Target, flavodoxin: MTKSLVIYFSMTNNTKKVAEMIAQELGADTYRIQAKQPYTSEDLNWHNNNSRANREQEDNNSRPEFAGQLPDLTKYDRILIGHPTWWGIPPRIINTVIEKLDLGEKEVATFSTSGGSTYDQAQKVMNELIGSDVKPGRVLSSKKDVENWLRDIDFK

Starting nanobody, numbered sequentially along the chain: QVQLVESGGGLVQAGGSLRLSCAASRSDVRIAGMGWYRQAPGKQRELVADIFEGDIINYADSVKGRFTIARDNAKNTAYLQMNSLKPEDTAVYYCNAGIAGRPGKQLWGQGTQVTVSS

Here is the predicted structure of the unmutated complex.
């Protein structure tokens, strides 16, 4: 039986909802990434050039810290990584987490939630972080989106 | 090179509704966030509502429950549905947007007048 884990970051619970839909479809476990320093409303103020989120997304080398310990991946065959879209790419905390995960030979797929972006820019970031074997990612919002995507990448 | 085109303003009686639209002039430029500010005569410009990447939505306290921001990705357009309008909602409404891949770069529309009569 294929064991799957959905690792995700979510600020407004939109990504959490999609991660839970995926977990239901696959019988997967979930793990929510928590920022060590929680983001405040002002940190997320996209109108302010100097807001924390804007500064992090501008800097390719930014690695915001996460709280706690990452899960042991040894029992999983598949890892799915979910995130909101910030300025067309993943929040930098996703970079921090991926660099500390031991993904090995596991099948990896990535997904996002977004109101306006396609996954193209995020896919480039994920390919650089994970490698060429990552499954094609997708922006998801509905249970039907999830079902279609999992079928398209041969996860269901 | 990217311009924001606002529409949907006008004169309306108190209790009425209006729907403002803001469209980006180029479909090949991704808009990461869109929002609405307003400025009444003699007052400072204030945030009304914004939506960032469809994930983070903010409303001014004075409009919560009456106004709804939404986005149509196929048309690269944001909408502000304004219900239960009051005379104090009278202002010039400005669309504001941020371009994906350029954190902090902001665009502004020319403004559209909303006038709510008693």
């Amino acid at each position: 039986m294929t064991k799957s884990l959905v690792i995700y970051f979510s600020m407004t619970n939109n990504t959490k909802k999609v991660a839970e839909m995926i977990a239901q479809e696959l019988g997967a476990d979930t793990y929510r990434i928590q920022a060590k320093q929680p983001y405040t409303s002002e940190d997320l103020n996209w109108h302010n050039n100097n807001s924390r989120a804007n500064r992090e997304q501008e800097d390719n080398n930014s690695r915001p810290e996460f709280a706690g310990q990452l899960p042991d991946l040894t029992k999983y065959d598949r890892i799915l990584i979910g995130h909101p879209t910030w300025w067309g790419i993943p929040p930098r905390i996703i970079n921090t987490v991926i660099e500390k995960l031991d993904l090995g030979e596991k099948e990896v797929a990535t997904f996002s939630t977004s109101g306006g972006s396609t996954y193209d820019q995020a896919q480039k970031v994920m390919n650089e972080l994970i490698g060429s074997d990552v499954k094609p990612g997708r922006v998801l919002s509905s249970k039907k989106d999830v079902e279609n995507w999992l079928r398209d990448i041969d996860f269901k | 090179q990217v311009q924001l085109v606002e529409s949907g303003g006008g004169l309306v009686q108190a209790g009425g509704s209006l729907r403002l639209s803001c469209a980006a002039s180029r479909s090949d430029v991704r808009i990461a966030g869109m929002g609405w500010y307003r400025q009444a005569p003699g007052k400072q410009r204030e945030l009304v509502a914004d939506i960032f990447e469809g994930d983070i939505i903010n409303y001014a306290d004075s409009v919560k429950g009456r106004f709804t921001i939404a986005r149509d990705n196929a048309k690269n357009t944001a909408y502000l549905q304004m219900n239960s309008l009051k005379p104090e909602d009278t202002a010039v409404y400005y669309c504001n947007a941020g371009i994906a891949g350029r954190p902090g770069k902001q665009l502004w529309g020319q403004g559209t007048q909303v006038t709510v009569s008693s």

Every structure and binding outcome described here was computed rather than measured.

## Variant 1

The binder replacements were A to P at position 32 (CDR1) and N to K at position 96 (CDR3). A32 had rested against target W87, and N96 had hydrogen-bonded to target H47. The predicted binding outlook was negative, so the starting design remained the running best.

Both new residues kept those contacts, but binder G101 lost its backbone hydrogen bond to target W87, and binder Q106 lost its bonds to H47. Either replacement may have disturbed CDR3.

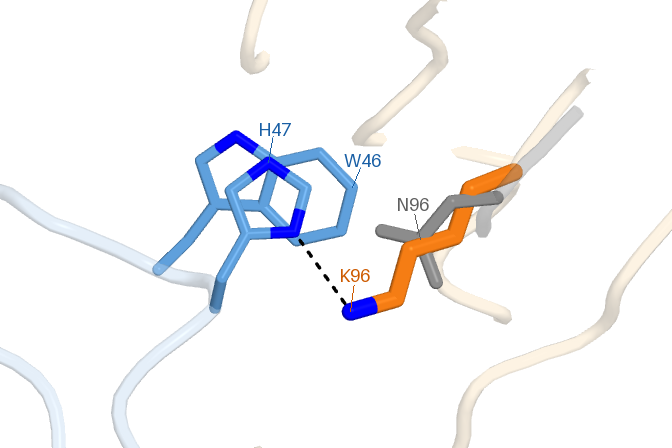
N to K at position 96 beside target W46 and H47, with the old side chain gray, the new one orange and target residues blue. Here and below, any dashes link polar atoms that lie close in one sampled model; the discussion ignores those that don't recur across predictions.

## Variant 2

G to L at position 101 changed a CDR3 residue whose backbone hydrogen-bonded to that of target W87. The predicted effect on affinity was beneficial, and this became the running best.

L101 kept the bond and also reached target Q121. A medium-sized aliphatic side chain probably covered surface that glycine left open, outweighing a lost hydrogen bond between binder E53 and target S114.

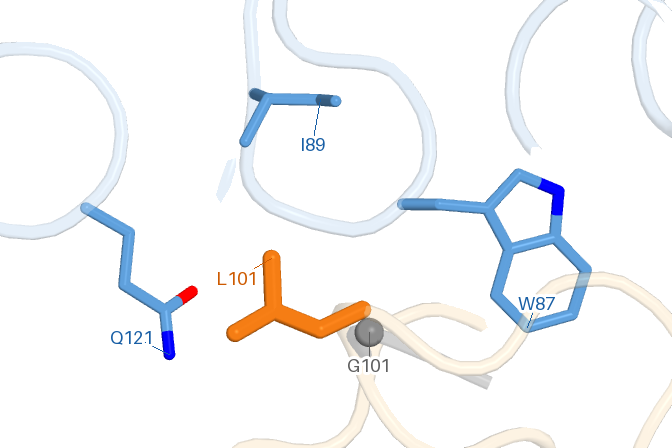
G to L at position 101, with target W87, I89 and Q121.

## Variant 3

Next came L to S at position 101, where the binder's leucine had engaged target W87 and Q121. In this variant, the modelled interaction was greatly weakened, and leucine stayed.

S101 made no lasting contact, and binder Y37 lost its hydrogen bond to target H47. Serine was probably too small and polar to hold the loop in place.

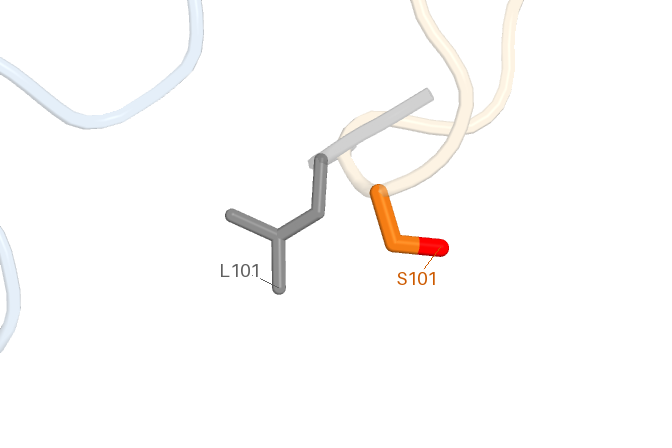
L to S at position 101, with the old binder overlaid on the new pose and no target residue near enough to draw.

## Variant 4

This variant combined D to W at position 50 and D to N at position 55 (both CDR2) with Q to L at position 106 (CDR3). D50 had hydrogen-bonded to target W46 and H47, D55 to target T12 and N14, and Q106 to H47. Predicted binding was weaker than that of the running best.

W50 and L106 lay against W46 and H47, while N55 only grazed N14. Nonpolar contact apparently failed to make up for the lost hydrogen bonds, though no replacement could be singled out.

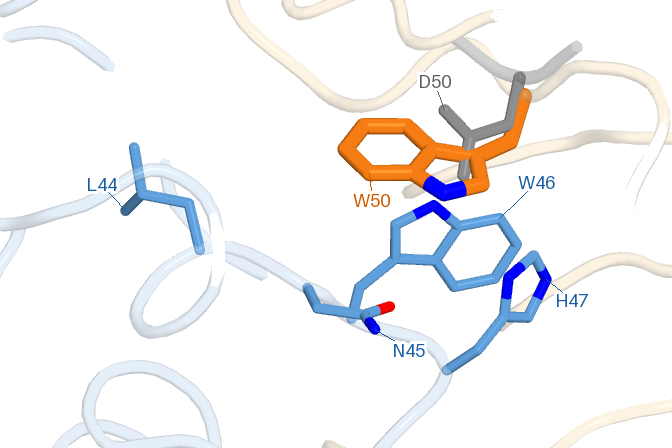
D to W at position 50, with target L44, N45, W46 and H47.

## Variant 5

I to L at position 99 altered a CDR3 residue that only brushed target W87. The computed binding outlook was negative, so isoleucine was kept.

L99 was just as peripheral, and the contacts did not explain the decline.

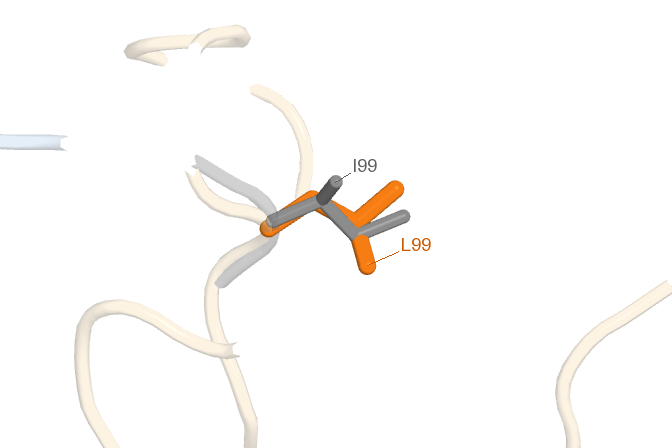
I to L at position 99, with no target residue near enough to draw.

## Variant 6

F to Y at position 52 added a hydroxyl to a CDR2 ring nestled among target W46, W86 and W87. The expected effect on affinity was strongly detrimental.

Y52 kept those neighbours and even gained hydrogen bonds to W87, so the contacts alone gave no explanation. Burying a hydroxyl among tryptophans may have cost more than the bonds returned.

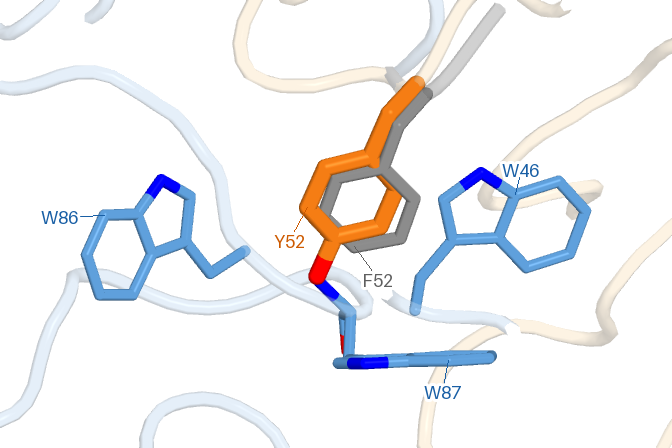
F to Y at position 52, with target W46, W86 and W87.

## Variant 7

CDR3 received N to I at position 96 and G to L at position 104. N96 had hydrogen-bonded to target H47, and G104 had lightly touched target W46, N49, N54 and W87. The predicted interaction was much weakened, and the pair was dropped.

I96 sat against W46 and H47, and L104 met target E58 and W87, but binder L101 lost its hold on W87 and Q121. A side chain at 104 may have displaced the loop.

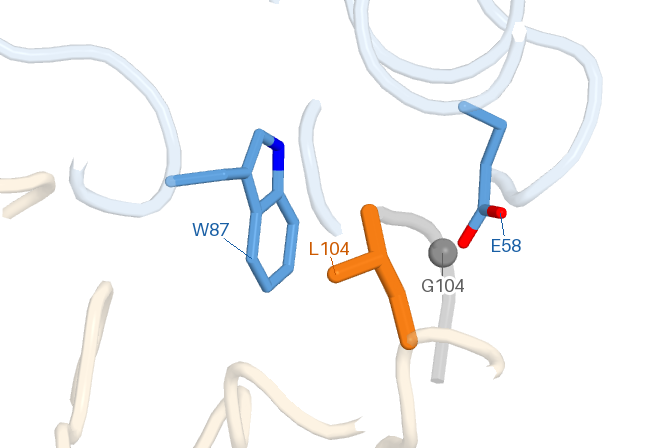
G to L at position 104, with target E58 and W87 and the old binder overlaid on the new pose.

## Variant 8

Here N to I at position 96 was paired with I to F at position 56 (CDR2). N96 had bonded to target H47, and I56 had leaned on target L44. Binding was predicted to be stronger than that of the running best, and both replacements were carried forward.

F56 spread across target M11, T12 and L44, while I96 met W46 and H47. Binder G104 gained backbone hydrogen bonds to target N49 and N54, and binder Q106 traded its bonds to H47 for one to W46. Broader nonpolar contact probably helped, though neither replacement was tested alone. Since I96 was tolerated here, position 104 became the likelier problem in variant 7.

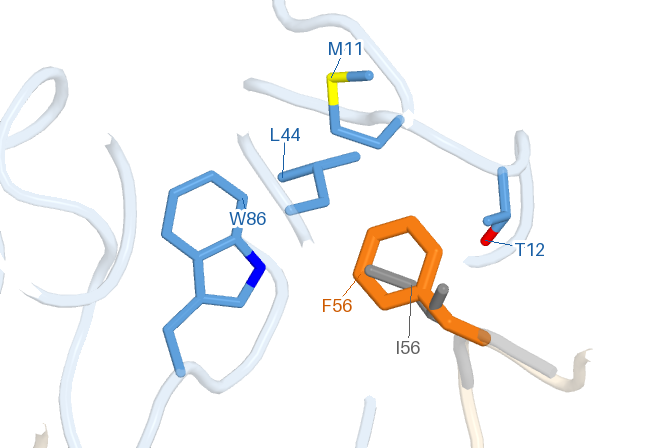
I to F at position 56, with target M11, T12, L44 and W86.

## Variant 9

The replacements were R to T at position 30 (CDR1), plus A to V at position 97 and G to F at position 98 (CDR3). R30 had hydrogen-bonded to target T118 and Q121 and formed a salt bridge with target D120. A97 and G98 had only skimmed target W46. The predicted binding outlook was positive, making this the running best.

T30 rested on target S117, V97 had no consistent contact, and F98 lay against target H47 and W87. Binder E53 gained hydrogen bonds to target S114 and S117, while binder D50 let go of W46. The new aromatic packing plausibly outweighed the lost salt bridge, but the credit belonged to the set.

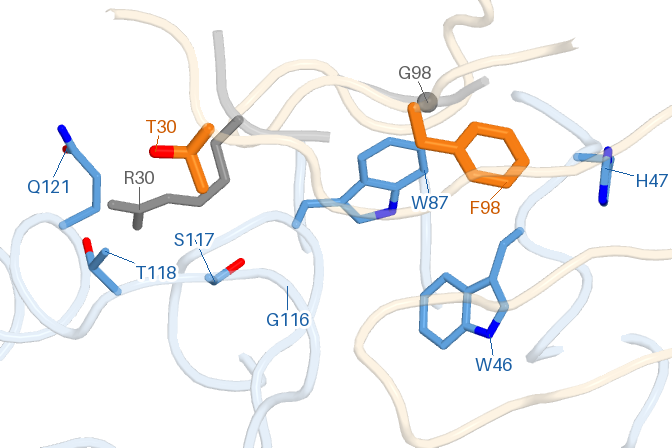
R to T at position 30 and G to F at position 98, with target W46, H47, W87, G116, S117, T118 and Q121.

## Variant 10

F to L at position 52 replaced the binder ring that now contacted target W46 and W87. The modelled effect on affinity was heavily detrimental.

L52 reached only W46, and neighbouring binder E53 lost its backbone bond to target G115. Together with the tyrosine result, this suggested a site suited to a flat, wholly nonpolar ring.

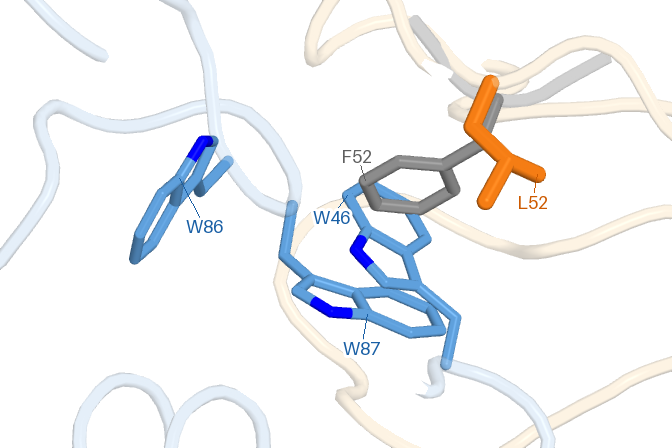
F to L at position 52, with target W46, W86 and W87.

## Variant 11

L to F at position 101 enlarged the binder residue that engaged target W87 and Q121. In this variant, the computed interaction was weakened, so leucine remained.

F101 kept both contacts and added target G88 and I89, while binder Q106 lost a hydrogen bond to target H47. The rigid ring may have fitted less comfortably despite touching more.

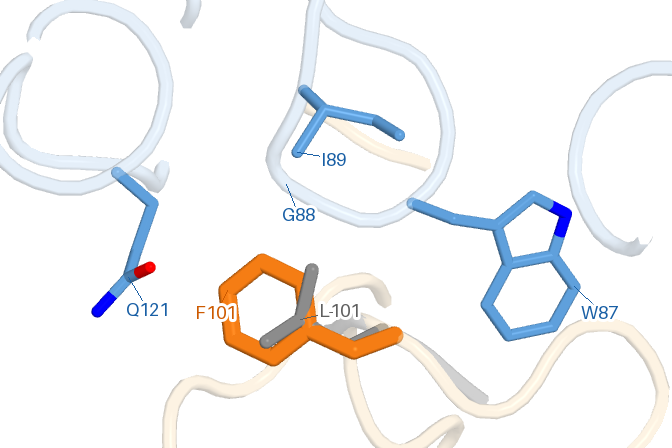
L to F at position 101, with target W87, G88, I89 and Q121.

## Variant 12

This variant carried E to D at position 53 (CDR2), I to N at position 96 and L to N at position 101. E53 had hydrogen-bonded to target W87, G88, S114, G115 and S117. I96 had grazed target H47, and L101 had engaged W87 and Q121. Predicted binding was far weaker than that of the running best.

The binder could not be placed reliably, so its contacts were unknown. Aspartate may have been too short for the E53 network, and asparagine at 101 may have shared serine's drawbacks.

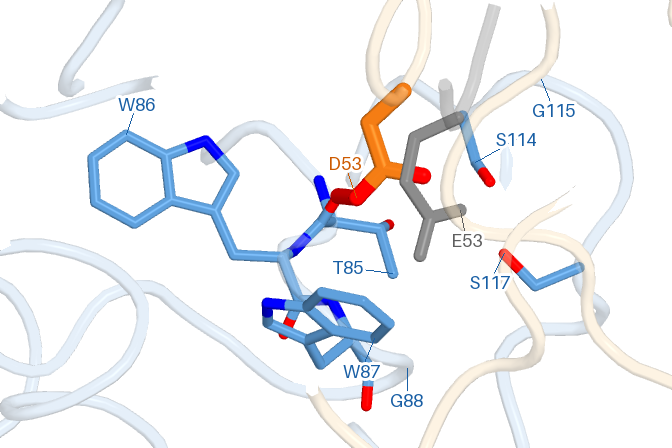
E to D at position 53, with target T85, W86, W87, G88, S114, G115 and S117.

## Variant 13

CDR2 received E to Q at position 53 and F to W at position 56. E53 had bridged the target loops around W87 and G115, and F56 had covered target T12, L44 and W46. The predicted binding outlook was strongly negative.

The pose shifted. Q53 lay among target W46, W86 and W87, still bonded to the W87 backbone but detached from S114, G115 and S117. W56 added target M11, while binder Y37 left target H47. Losing the carboxylate seemed the likelier cause, although the larger ring could have contributed.

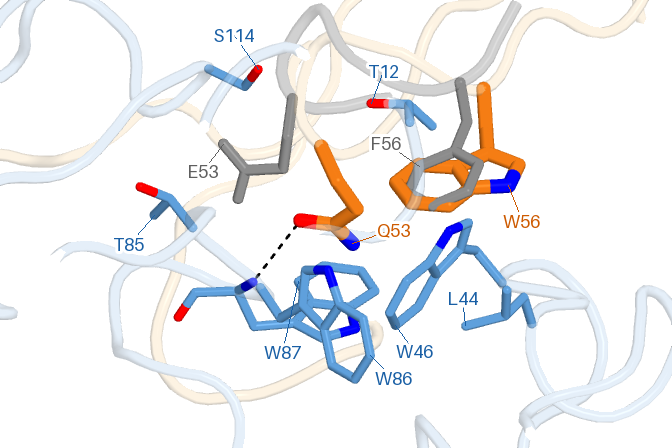
E to Q at position 53 and F to W at position 56, with target T12, L44, W46, T85, W86, W87 and S114.

## Variant 14

The replacements were I to T at position 31 (CDR1), F to D at position 52 and P to R at position 103 (CDR3). I31 had brushed target G116 and S117, F52 had contacted target W46 and W87, and P103 had rested against target N54, Q57, E58 and W87. The expected effect on affinity was severely detrimental.

No trustworthy binding arrangement emerged. A charge among the tryptophans was a plausible cause, as was losing proline's rigidity.

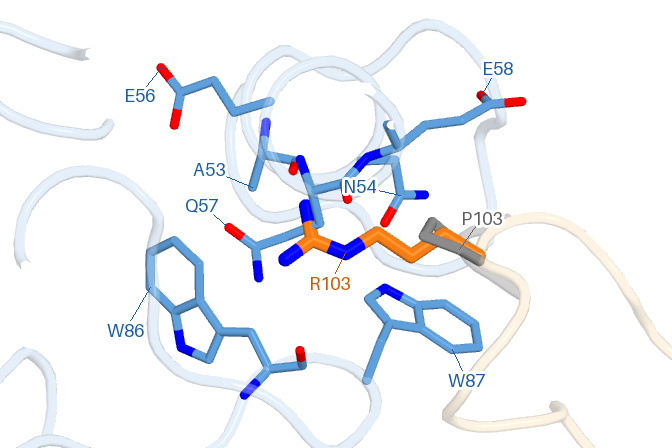
P to R at position 103, overlaid on the earlier design's pose, with target N54, Q57, E58 and W87 among the residues drawn.

## Variant 15

G to N at position 54 (CDR2) accompanied L to Y at position 101. G54 had lightly touched target N14 and G115, and L101 had engaged target W87 and Q121. The modelled interaction was weakened, and neither replacement was kept.

The binder's new N54 hydrogen-bonded to the G115 backbone. Y101 behaved like F101, adding target G88 and I89 while binder Q106 lost a bond to target H47. That echo suggested the ring was at least partly responsible.

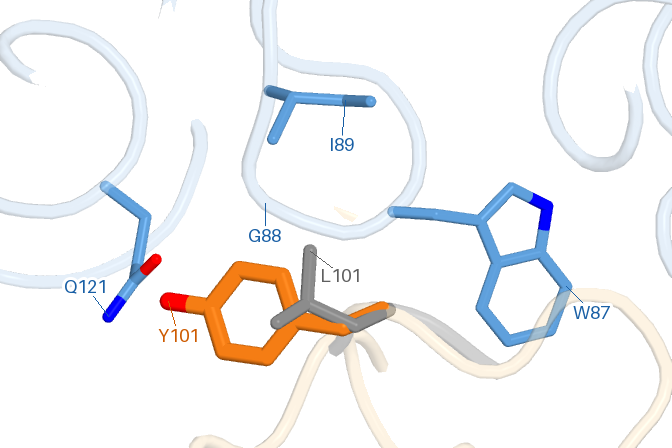
L to Y at position 101, with target W87, G88, I89 and Q121.

## Variant 16

This variant paired I to V at position 31 with D to N at position 55. I31 had skimmed target G116 and S117, and D55 had hydrogen-bonded to target T12 and N14. Computed binding was much weaker than that of the running best.

Neither new residue stayed in contact. Asparagine had also lost these bonds in variant 4, suggesting that this part of the target prefers a carboxylate, though V31 could have shared the blame.

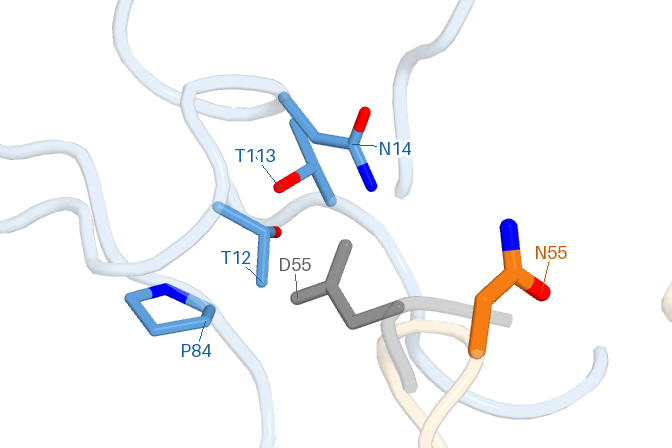
D to N at position 55, with target T12, N14, P84 and T113.

## Variant 17

D to L at position 50 changed a binder residue that hydrogen-bonded to target H47 and lay against it. The predicted binding outlook was sharply negative.

The model found no dependable placement for the binder. Leucine is close to aspartate in size but cannot hydrogen-bond through its side chain, so H47 probably needed a polar partner here.

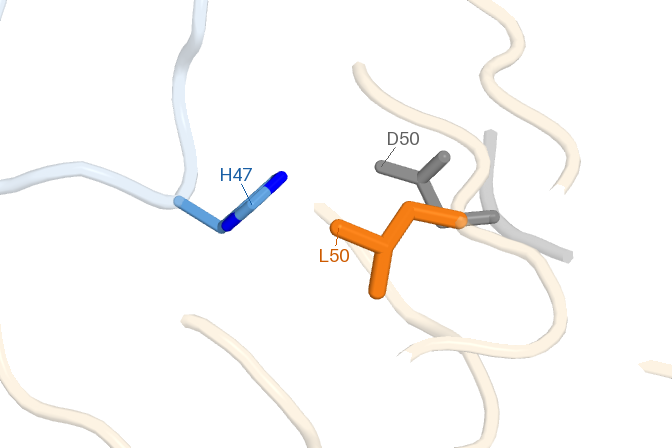
D to L at position 50, with target H47.

## Variant 18

G to I at position 104 added bulk where CDR3 passed lightly over target W46, H47, N49, N54 and W87. The predicted effect on affinity was strongly detrimental.

The binder's position was again uncertain. As with leucine in variant 7, there may have been too little room, or the loop may have needed glycine's backbone flexibility.

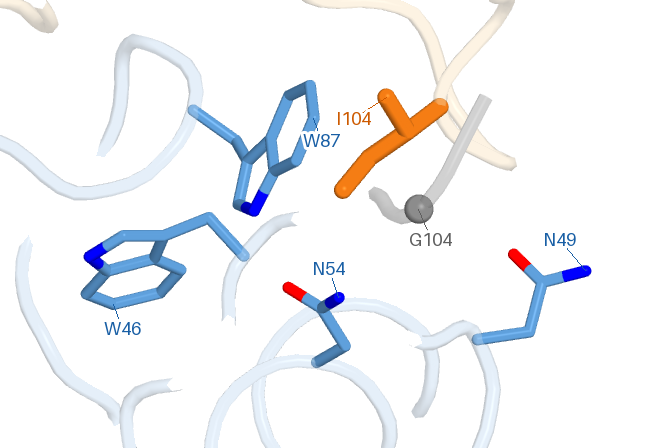
G to I at position 104, overlaid on the earlier design's pose, with target W46, N49, N54 and W87.

## The overall best design

Variant 9 was the best overall, with a confidently modelled interface and far better predicted binding than the start. It carried T30, F56, I96, V97, F98 and L101.

Final sequence: QVQLVESGGGLVQAGGSLRLSCAASRSDVTIAGMGWYRQAPGKQRELVADIFEGDFINYADSVKGRFTIARDNAKNTAYLQMNSLKPEDTAVYYCIVFIALRPGKQLWGQGTQVTVSS

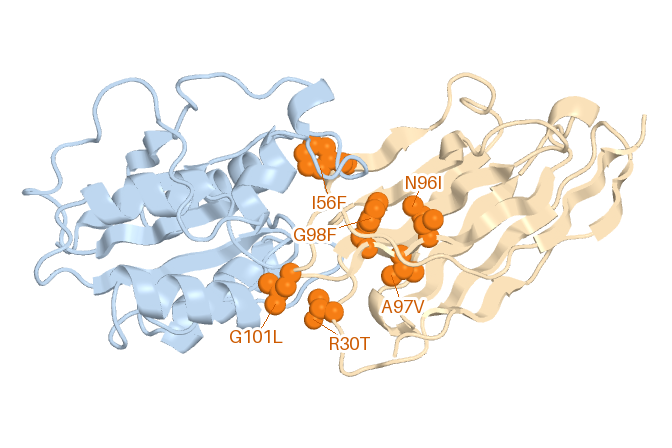
The final complex, with the target pale blue, the binder pale orange and side chains that differ from the start as orange spheres.

## What this target wants

The predictions favored nonpolar cover for target W46 and W87, supplied by binder F52, F98 and P103. At 52, phenylalanine beat both tyrosine and leucine. Binder F56 extended the cover to target T12 and L44, although it and F98 arrived only alongside other replacements. At 101, leucine suited the surface by target Q121 better than smaller or aromatic residues.

They also favored keeping the binder's acidic side chains: D50 at target H47, supported by binder Y37 and Q106; E53 between the target's W87 and G115 loops; and D55 at target T12 and N14. Only D50 was tested alone.

The changes to avoid, by these predictions, were shortening or neutralizing those acids, adding bulk at binder G104, and putting polar groups at 52 or 101. Extra contacts were no guarantee, since several variants gained them and still had weaker predicted binding.